Substitutions in a minibinder against an Actinomycetes tetratricopeptide repeat protein

The target is a tetratricopeptide repeat protein from Actinomycetes.

Target sequence: MPLLKKVLTDRVRLLGDEHPDTLTSRANLAAAYWQAGRTNDAIPLLKKVLTDRVRLLGDEHPNTLTSRANLAAAYWQAGRTNDAITLLKKVLTDRVRLLGDEHPDTVAAARVLGVWRAAA

Starting binder sequence: MSEKEELREIREEFSALRDEYEELERTSPDDPEAQERMLEILEEQKALVEELGERIEEAEDPEIVARLADTLIGKRATVQVDLEDLLRRIRRR

This is the structural model for those sequences.
């Protein structure tokens, strides 16, 4: 954890807040917080990554879709079930259009969304 | 074996297990023998996700694990969802 925070801090300083490597470092730190059960620490980082990837790469870029799915998973774990479902529905819609119904990423999103809707 | 090579092998194993799971779900979703294999796959994937998470937390060179972390949250969520769903289906029988 401390190393990932230092890497992010250094990349913001050296490369700028929106550089692709900075966004990757921010996502890495968020994943570490999430793995440690610190979901509320992960969410702000995931939101920032998503916002920046939408602006820099576009709403339908594969990395943007991954970021949206990650934020959805974090919201679900935090008990923000409606927010999670809204984000994952968007991910599924875009993956169906871009990758098709049978693509593994599309299938995975559909299964998760189905279970979340049944449990919510 | 280098840390990069080990992480690549973990990712490949996860992907291969995912492919087998989805094939069984598509072709034999209600077959008890297929469901037992599907359960084994999910437990193996869960272990791989936990190992990836530990490596990300302990990484001395985060660039080595950069792309894995981006997908870790989604991988864990998918495995958790599928496990809960499969166990529910098995218990209904």
């Amino acid at each position: 954890m401390p190393l990932l925070k230092k890497v992010l801090t250094d990349r913001v300083r050296l490369l700028g807040d929106e550089h692709p490597d900075t966004l990757t470092s921010r996502a890495n730190l968020a994943a570490a917080y999430w793995q440690a059960g610190r979901t509320n620490d992960a969410i702000p980082l995931l939101k920032k990554v998503l916002t920046d990837r939408v602006r820099l790469l576009g709403d339908e870029h594969p990395n943007t879709l991954t970021s949206r799915a990650n934020l959805a998973a974090a919201y679900w774990q935090a008990g923000r079930t409606n927010d999670a479902i809204t984000l994952l529905k968007k991910v599924l819609t875009d993956r169906v259009r871009l990758l098709g119904d049978e693509h593994p990423d599309t299938v995975a999103a559909a299964r998760v969304l189905g279970v979340w809707r049944a449990a919510a | 074996m280098s840390e990069k090579e080990e992480l690549r092998e973990i990712r490949e194993e996860f992907s291969a297990l995912r492919d087998e799971y989805e094939e069984l779900e598509r072709t034999s979703p209600d077959d008890p023998e297929a469901q037992e294999r599907m359960l084994e796959i999910l437990e193996e994937q869960k272990a791989l996700v936990e190992e990836l998470g530990e490596r990300i937390e302990e990484a001395e060179d985060p660039e080595i694990v950069a792309r894995l972390a981006d997908t870790l949250i989604g991988k864990r969520a998918t495995v958790q969802v599928d496990l809960e769903d499969l166990l529910r289906r098995i218990r209904r029988r």

All structures and effects on binding described here are computed, and none comes from an experiment.

1. Once V65T is introduced, the predicted interaction between binder and target strengthens. Position 65 lies in the binder's third helix. The starting design cannot be placed on the target with any confidence, so there is no dependable picture of what the valine does, but in the mutant T65 just brushes the target's N28. Threonine keeps valine's branched shape while trading a methyl for a hydroxyl, which plausibly makes it a better neighbour for an asparagine amide. So light a contact is only a partial explanation, though. V65T is kept, and this mutant becomes the incumbent.

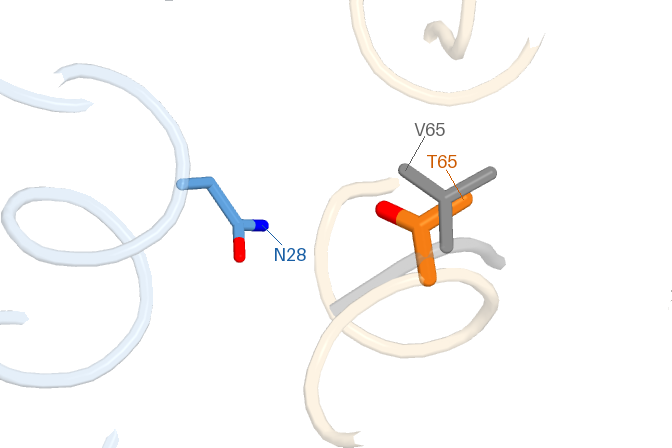
V65T beside the target's N28, with the old side chain in gray, the new one in orange and target residues in blue. Here and below, any dashes link polar atoms that lie close in one sampled model; the discussion ignores those that don't recur across predictions.

2. Should R76S be made, recognition of the target is predicted to deteriorate sharply. In the incumbent, R76 on the binder's third helix lies against the target's W34 and hydrogen-bonds to its Q35. Arginine suits that pair, with a long stem to cover an aromatic ring and a polar tip to meet an amide. Serine has much less reach, and the mutant has no reliable docked arrangement. The likely reading is that this version of the binder depends on those contacts, with too little elsewhere to make up for them. R76 stays.

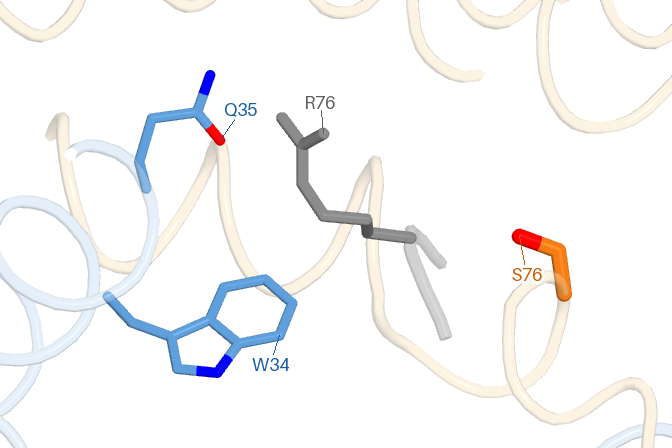
R76S, with the mutant laid onto the earlier design's pose, near the target's W34 and Q35.

3. On the matter of D82H, predicted binding suffers. D82, farther along the binder's third helix, forms a salt bridge with the target's R111. Histidine is bulkier and mostly neutral, so it cannot offer the arginine a full opposite charge, and with it in place the position of the binder becomes uncertain. I take that as a sign that the charge pair helps to locate this end of the helix. The incumbent keeps its aspartate.

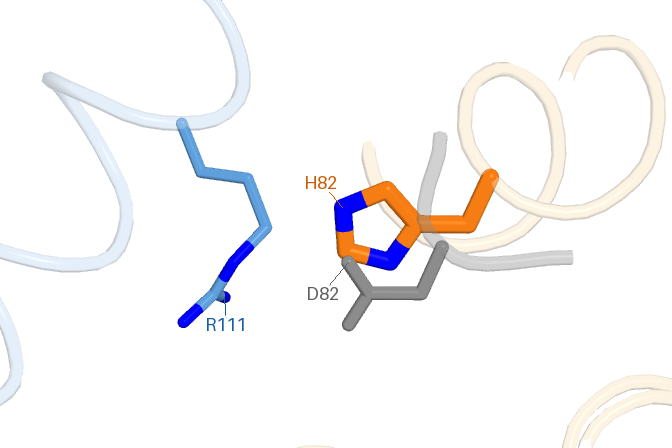
D82H and the target's R111.

4. Against this target, the I73H mutant is predicted to be a far worse binder than the incumbent. The binder's I73, in the middle of the third helix, nestles against the target's W34, L46 and N70. The tryptophan and leucine make this a largely greasy site, a natural home for isoleucine. Histidine brings ring nitrogens that need hydrogen-bond partners if they are taken out of water, and the mutant no longer settles into a trustworthy complex. Polarity in a hydrophobic site is a reasonable suspect. The substitution is dropped.

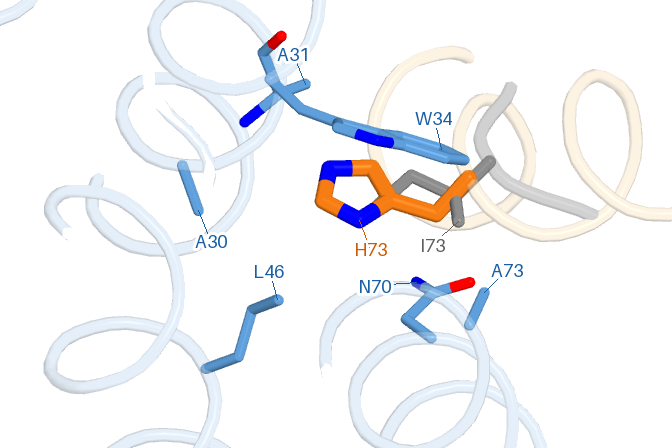
I73H among the target's A30, A31, W34, L46, N70 and A73.

5. Carrying A66N, the binder is expected to attach about as firmly as the incumbent does. A66, early in the binder's third helix, only grazes the target's T24 and N28, whereas the longer asparagine rests properly against T24. Elsewhere, the binder's I56 moves into closer contact with the target's N28, while the binder's P62 loses its contact with the target's V7. These gains and losses may simply cancel. The position has room for a modest polar side chain, but with no advantage to show for it, A66 remains.

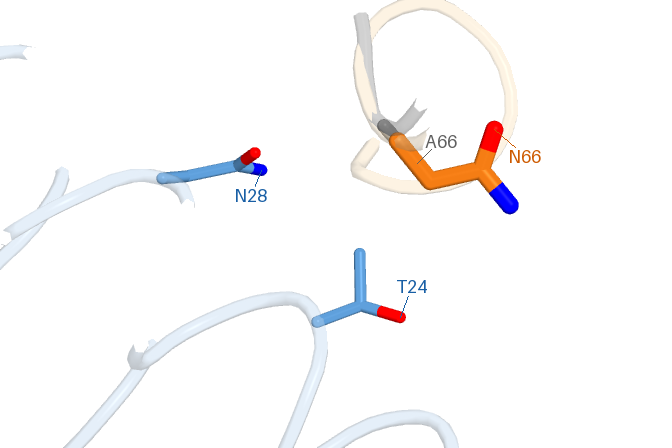
A66N next to the target's T24 and N28.

6. Once I56F is introduced, the modelled interaction weakens. I56 is on the binder's second helix and makes only glancing contact with the target's L4 and N28. That might look like a gap for a larger hydrophobic residue to fill, yet the phenylalanine mutant cannot be docked convincingly. A rigid, flat ring may fit poorly where a branched aliphatic chain sits comfortably, either against the target or among the binder's own helices. A light contact is no guarantee of spare room. The incumbent is unchanged.

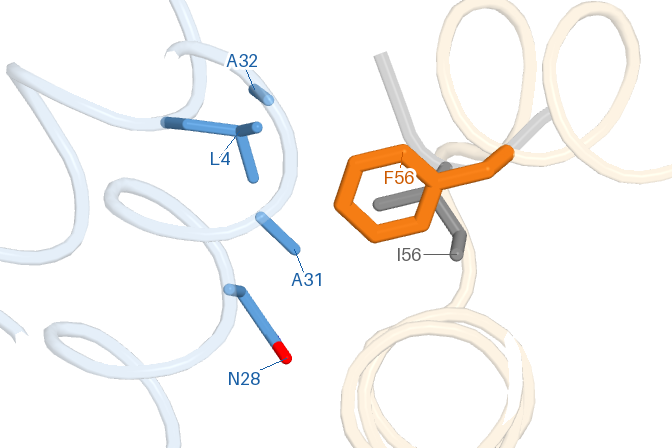
I56F with the target's L4, N28, A31 and A32.

7. Should I56N be made, predicted recognition of the target falls off steeply. This replaces the same lightly engaged isoleucine with a polar residue of similar size, and again no dependable complex emerges. The faint contacts with the target's L4 and N28 hardly account for so large a loss. Asparagine is both less hydrophobic and less comfortable in a helix, so it may unsettle the binder itself. Taken with I56F, the result suggests that this position wants an aliphatic side chain of moderate size, and I56 is retained.

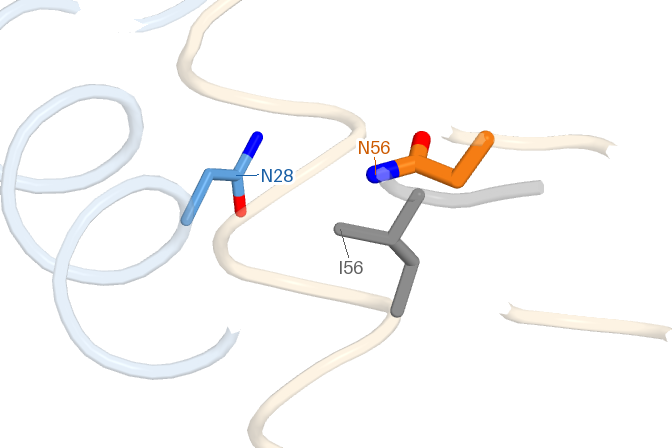
I56N, with the mutant superposed on the earlier design's pose, near the target's N28.

8. With G74R, computed binding suffers badly. G74, in the binder's third helix, sits just within reach of the target's N70. A glycine lets a helix approach another surface very closely, and arginine puts a long, charged side chain into that space. The mutant's placement on the target is unreliable, so a clash can only be inferred, but crowding next to the hydrophobic contact made by the binder's I73 would fit the result. The glycine stays.

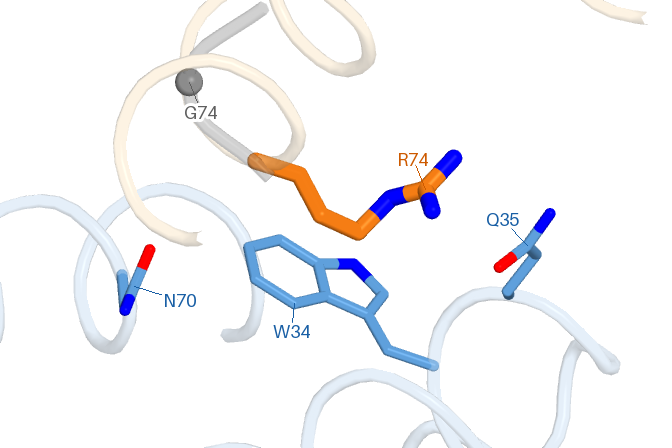
G74R near the target's W34, Q35 and N70.

9. The E60G mutant is predicted to be a worse binder of the target than the incumbent. E60 lies in the loop between the binder's second and third helices, where it leans on the target's L3. Although glutamate is charged at its tip, its methylene groups can cover part of a leucine. Glycine removes that surface and also makes the loop more flexible. Either effect could explain why the binder no longer finds a well-defined position, and this mutant cannot separate them. E60 is kept.

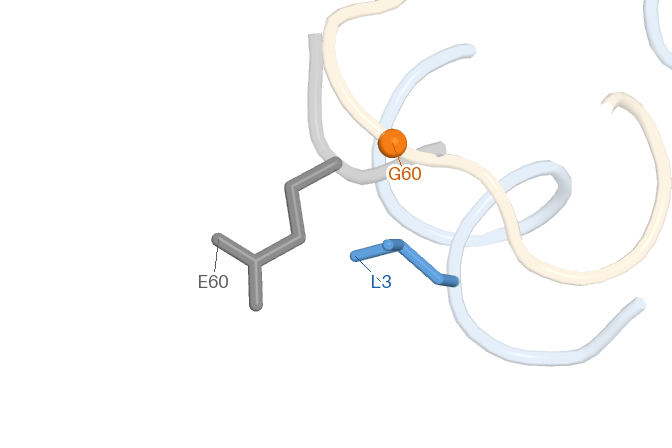
E60G and the target's L3.

10. Carrying E57V, the binder is predicted to hold the target with roughly equal firmness. E57, near the end of the binder's second helix, rests against the target's A32, and valine does the same. That suggests the contact needs some hydrocarbon surface and does not require the negative charge. A salt bridge also appears between the binder's E22, on the first helix, and the target's R111, without bringing any overall gain. The incumbent stands, with E57 in place.

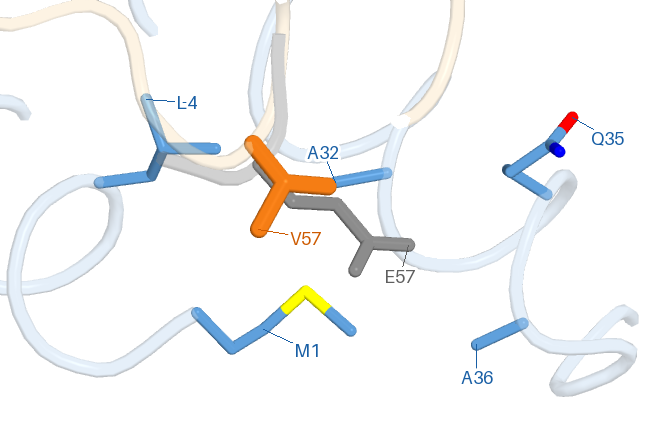
E57V with the target's M1, L4, A32, Q35 and A36.

11. Once I73N is introduced, the interaction is predicted to weaken. The isoleucine that fits against the target's W34, L46 and N70 gives way to an amide, and the model loses confidence in where the binder sits. Asparagine could in principle hydrogen-bond to the target's N70, but it offers little to the tryptophan or leucine. The loss is less severe than with histidine, though both point the same way: polar side chains seem ill suited to this site. I73 stays.

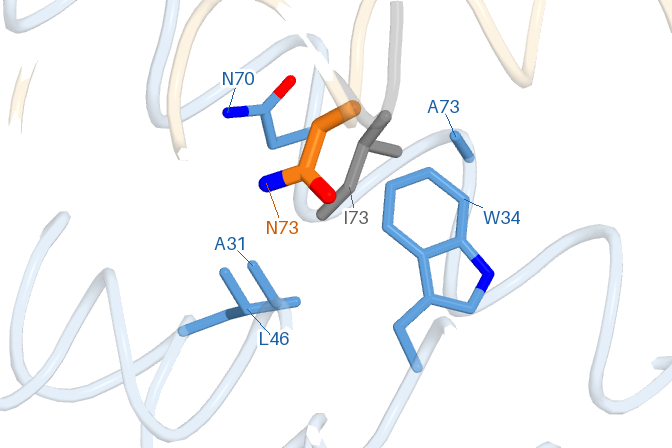
I73N among the target's A31, W34, L46, N70 and A73.

12. Should E57K and E60M be made together, modelled recognition of the target deteriorates. In the incumbent, the binder's E57 meets the target's A32 and its E60 meets the target's L3, while the double mutant has no credible docked position. Both new side chains have hydrocarbon stems that could in principle serve those contacts, but the pair also makes this corner of the binder considerably less negative. E57V shows that losing the charge at 57 is tolerable, which still leaves the new positive charge, the methionine or their combination as possible causes. Neither substitution can be blamed alone, and neither is kept.

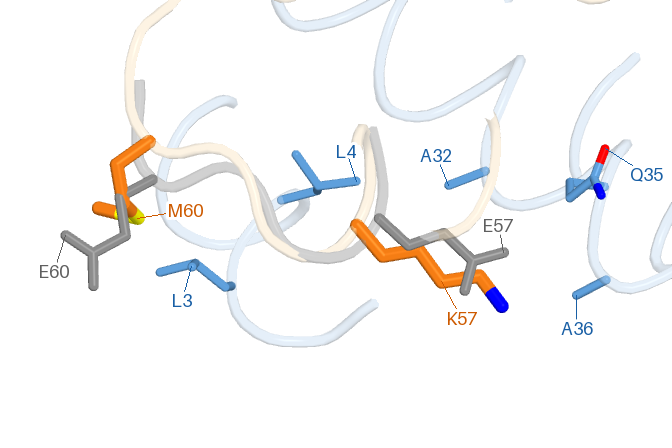
E57K and E60M near the target's L3, L4, A32, Q35 and A36.

13. On the matter of V81A, predicted binding improves. V81, late in the binder's third helix, sits against the target's V112 and V115, and alanine keeps both partners despite being smaller. The contacts therefore do not explain the gain by themselves. A single methyl may let the helix seat more comfortably against the branched valines, and alanine is also a better helix former than valine. V81A joins V65T in the new incumbent.

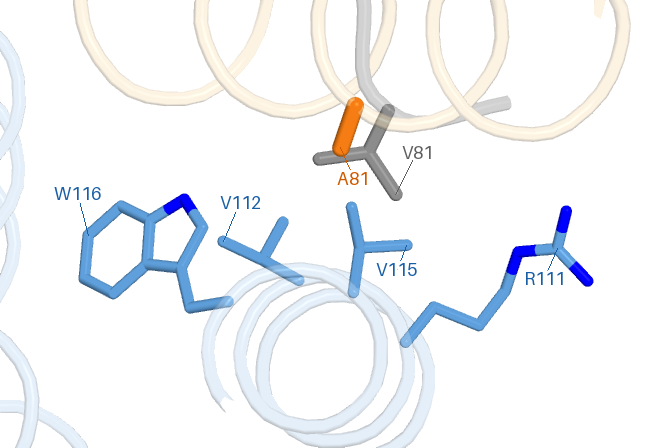
V81A facing the target's R111, V112, V115 and W116.

14. The I73F mutant is expected to bind the target about as well as the incumbent. In the current design, the binder's I73 touches the target's A31, W34, L46 and N70. Phenylalanine preserves all of these and extends to the target's A30, with no net benefit. Set beside the histidine and asparagine mutants, this suggests that the site cares more about hydrophobic character than exact shape, since it accepts a ring provided the ring is nonpolar. The isoleucine is carried forward.

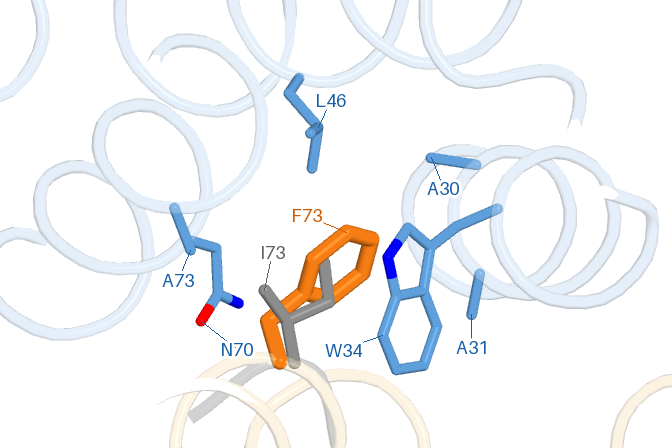
I73F among the target's A30, A31, W34, L46, N70 and A73.

15. Carrying both R76S and D85E, the binder is predicted to attach far more firmly. R76 in the incumbent lies on the target's W34 and hydrogen-bonds to both the side chain and backbone of its Q35. S76 gives up those bonds but still contacts W34. At 85, toward the end of the third helix, glutamate skims the target's V115 just as aspartate does, and elsewhere the binder's I56 closes up against the target's N28. These changes do not readily explain so large a gain. Glutamate favors a helix more than aspartate, and a smaller residue at 76 might allow closer seating, but both ideas are conjecture. R76S alone is very damaging in mutant 2, which lacks both V81A and D85E, so its effect appears to depend on context. D85E is never tried alone, and the credit belongs to the pair. Both enter the incumbent.

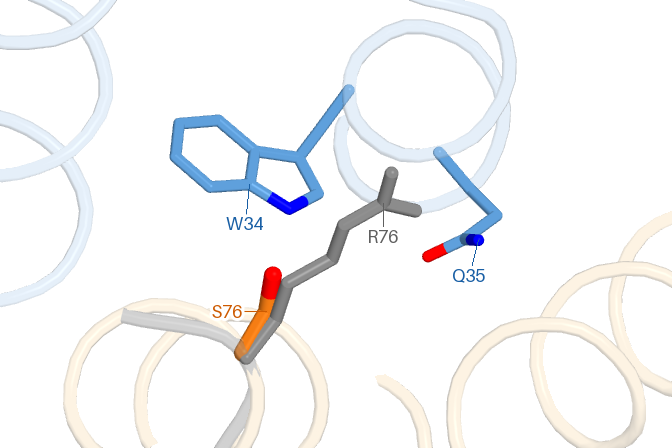
R76S beside the target's W34 and Q35.

16. Once P62V is introduced, the predicted interaction persists essentially unaltered. P62, at the start of the binder's third helix, hydrogen-bonds through its backbone to the target's N28. Valine keeps that bond, as is reasonable for one made by the main chain, and adds a contact with the target's V7. The extra hydrophobic surface may be offset by losing proline's rigidity at the beginning of a helix. The incumbent retains P62.

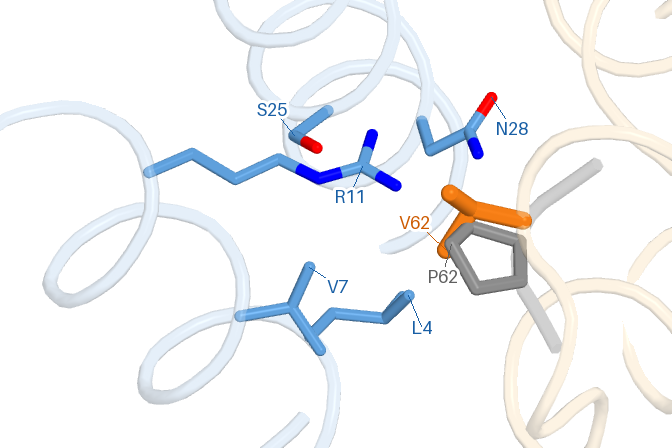
P62V with the target's L4, V7, R11, S25 and N28.

17. Should L68A be made, recognition of the target is predicted to improve. Position 68 is in the binder's third helix, and neither leucine nor alanine makes a lasting contact with the target. The changes appear elsewhere: the binder's I56 now rests on the target's A31, its E57 on A32 and its P62 on V7. The effect is presumably indirect, with the smaller side chain letting the binder's helices shift so that the second helix and the start of the third meet the target better. L68A is kept.

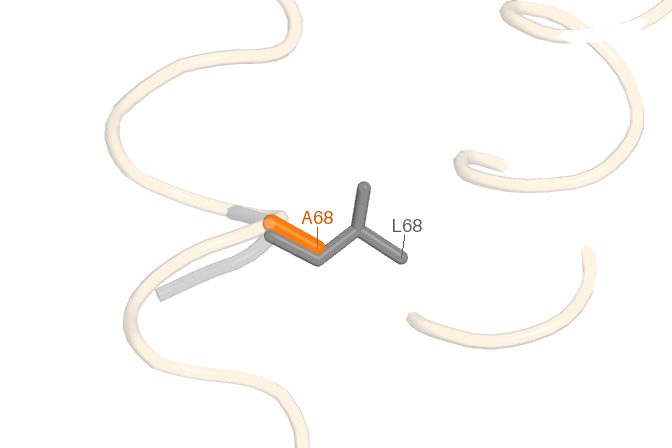
L68A, with no target residue close enough to be drawn.

The best design overall is mutant 17, which carries V65T, L68A, R76S, V81A and D85E. It is predicted to bind far better than the starting design, and its interface is modelled with confidence.

Final binder sequence: MSEKEELREIREEFSALRDEYEELERTSPDDPEAQERMLEILEEQKALVEELGERIEEAEDPEITARAADTLIGKSATVQADLEELLRRIRRR

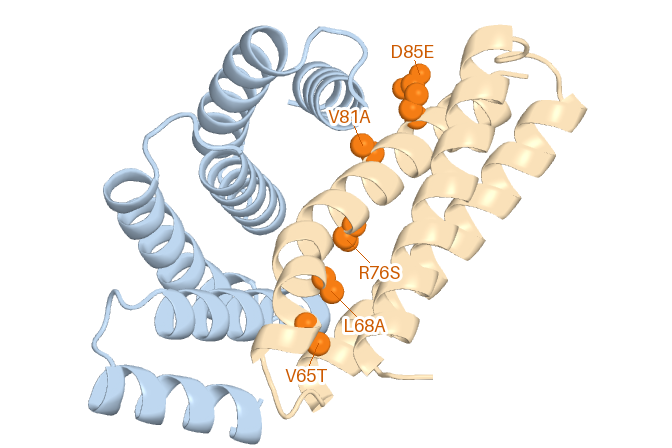
The whole final complex, with the target in pale blue, the binder in pale orange and the side chains that differ from the start as orange spheres.

The predictions favor a binder whose third helix carries most of the interface. At its centre, position 73 needs a hydrophobic side chain, isoleucine or phenylalanine, against the target's W34, L46 and N70. Beside it, the binder's L72 covers the target's A31 and S76 touches W34, although serine there is supported only in the company of A81 and E85. Farther along, a small alanine at 81 suits the target's V112 and V115, with the binder's E84 also resting on V115. At the near end, the target's N28 is met by hydrogen bonds from the binder's T65 and the backbone of P62, and by the methyl of A69.

Acidic binder residues answer the target's arginines: D82 and E22 pair with R111, E63 with R11 and D70 with R53, though only D82 is tested by substitution. The binder's R18 lies near the target's R111 and its E63 near the target's D21, like-charge pairings whose cost is untested. The second helix and loop add nonpolar contact, through I56 on the target's A31, E57 on A32 and E60 on L3, and these seem to benefit from a small residue at 68. The predictions argue against polar residues at 73, phenylalanine or asparagine at 56, arginine at 74, glycine at 60, the E57K and E60M pair, and giving up the acid at 82. They favor small side chains that let the helices seat well, while extra contact alone, as at 62, 66 and 73, brings no expected gain.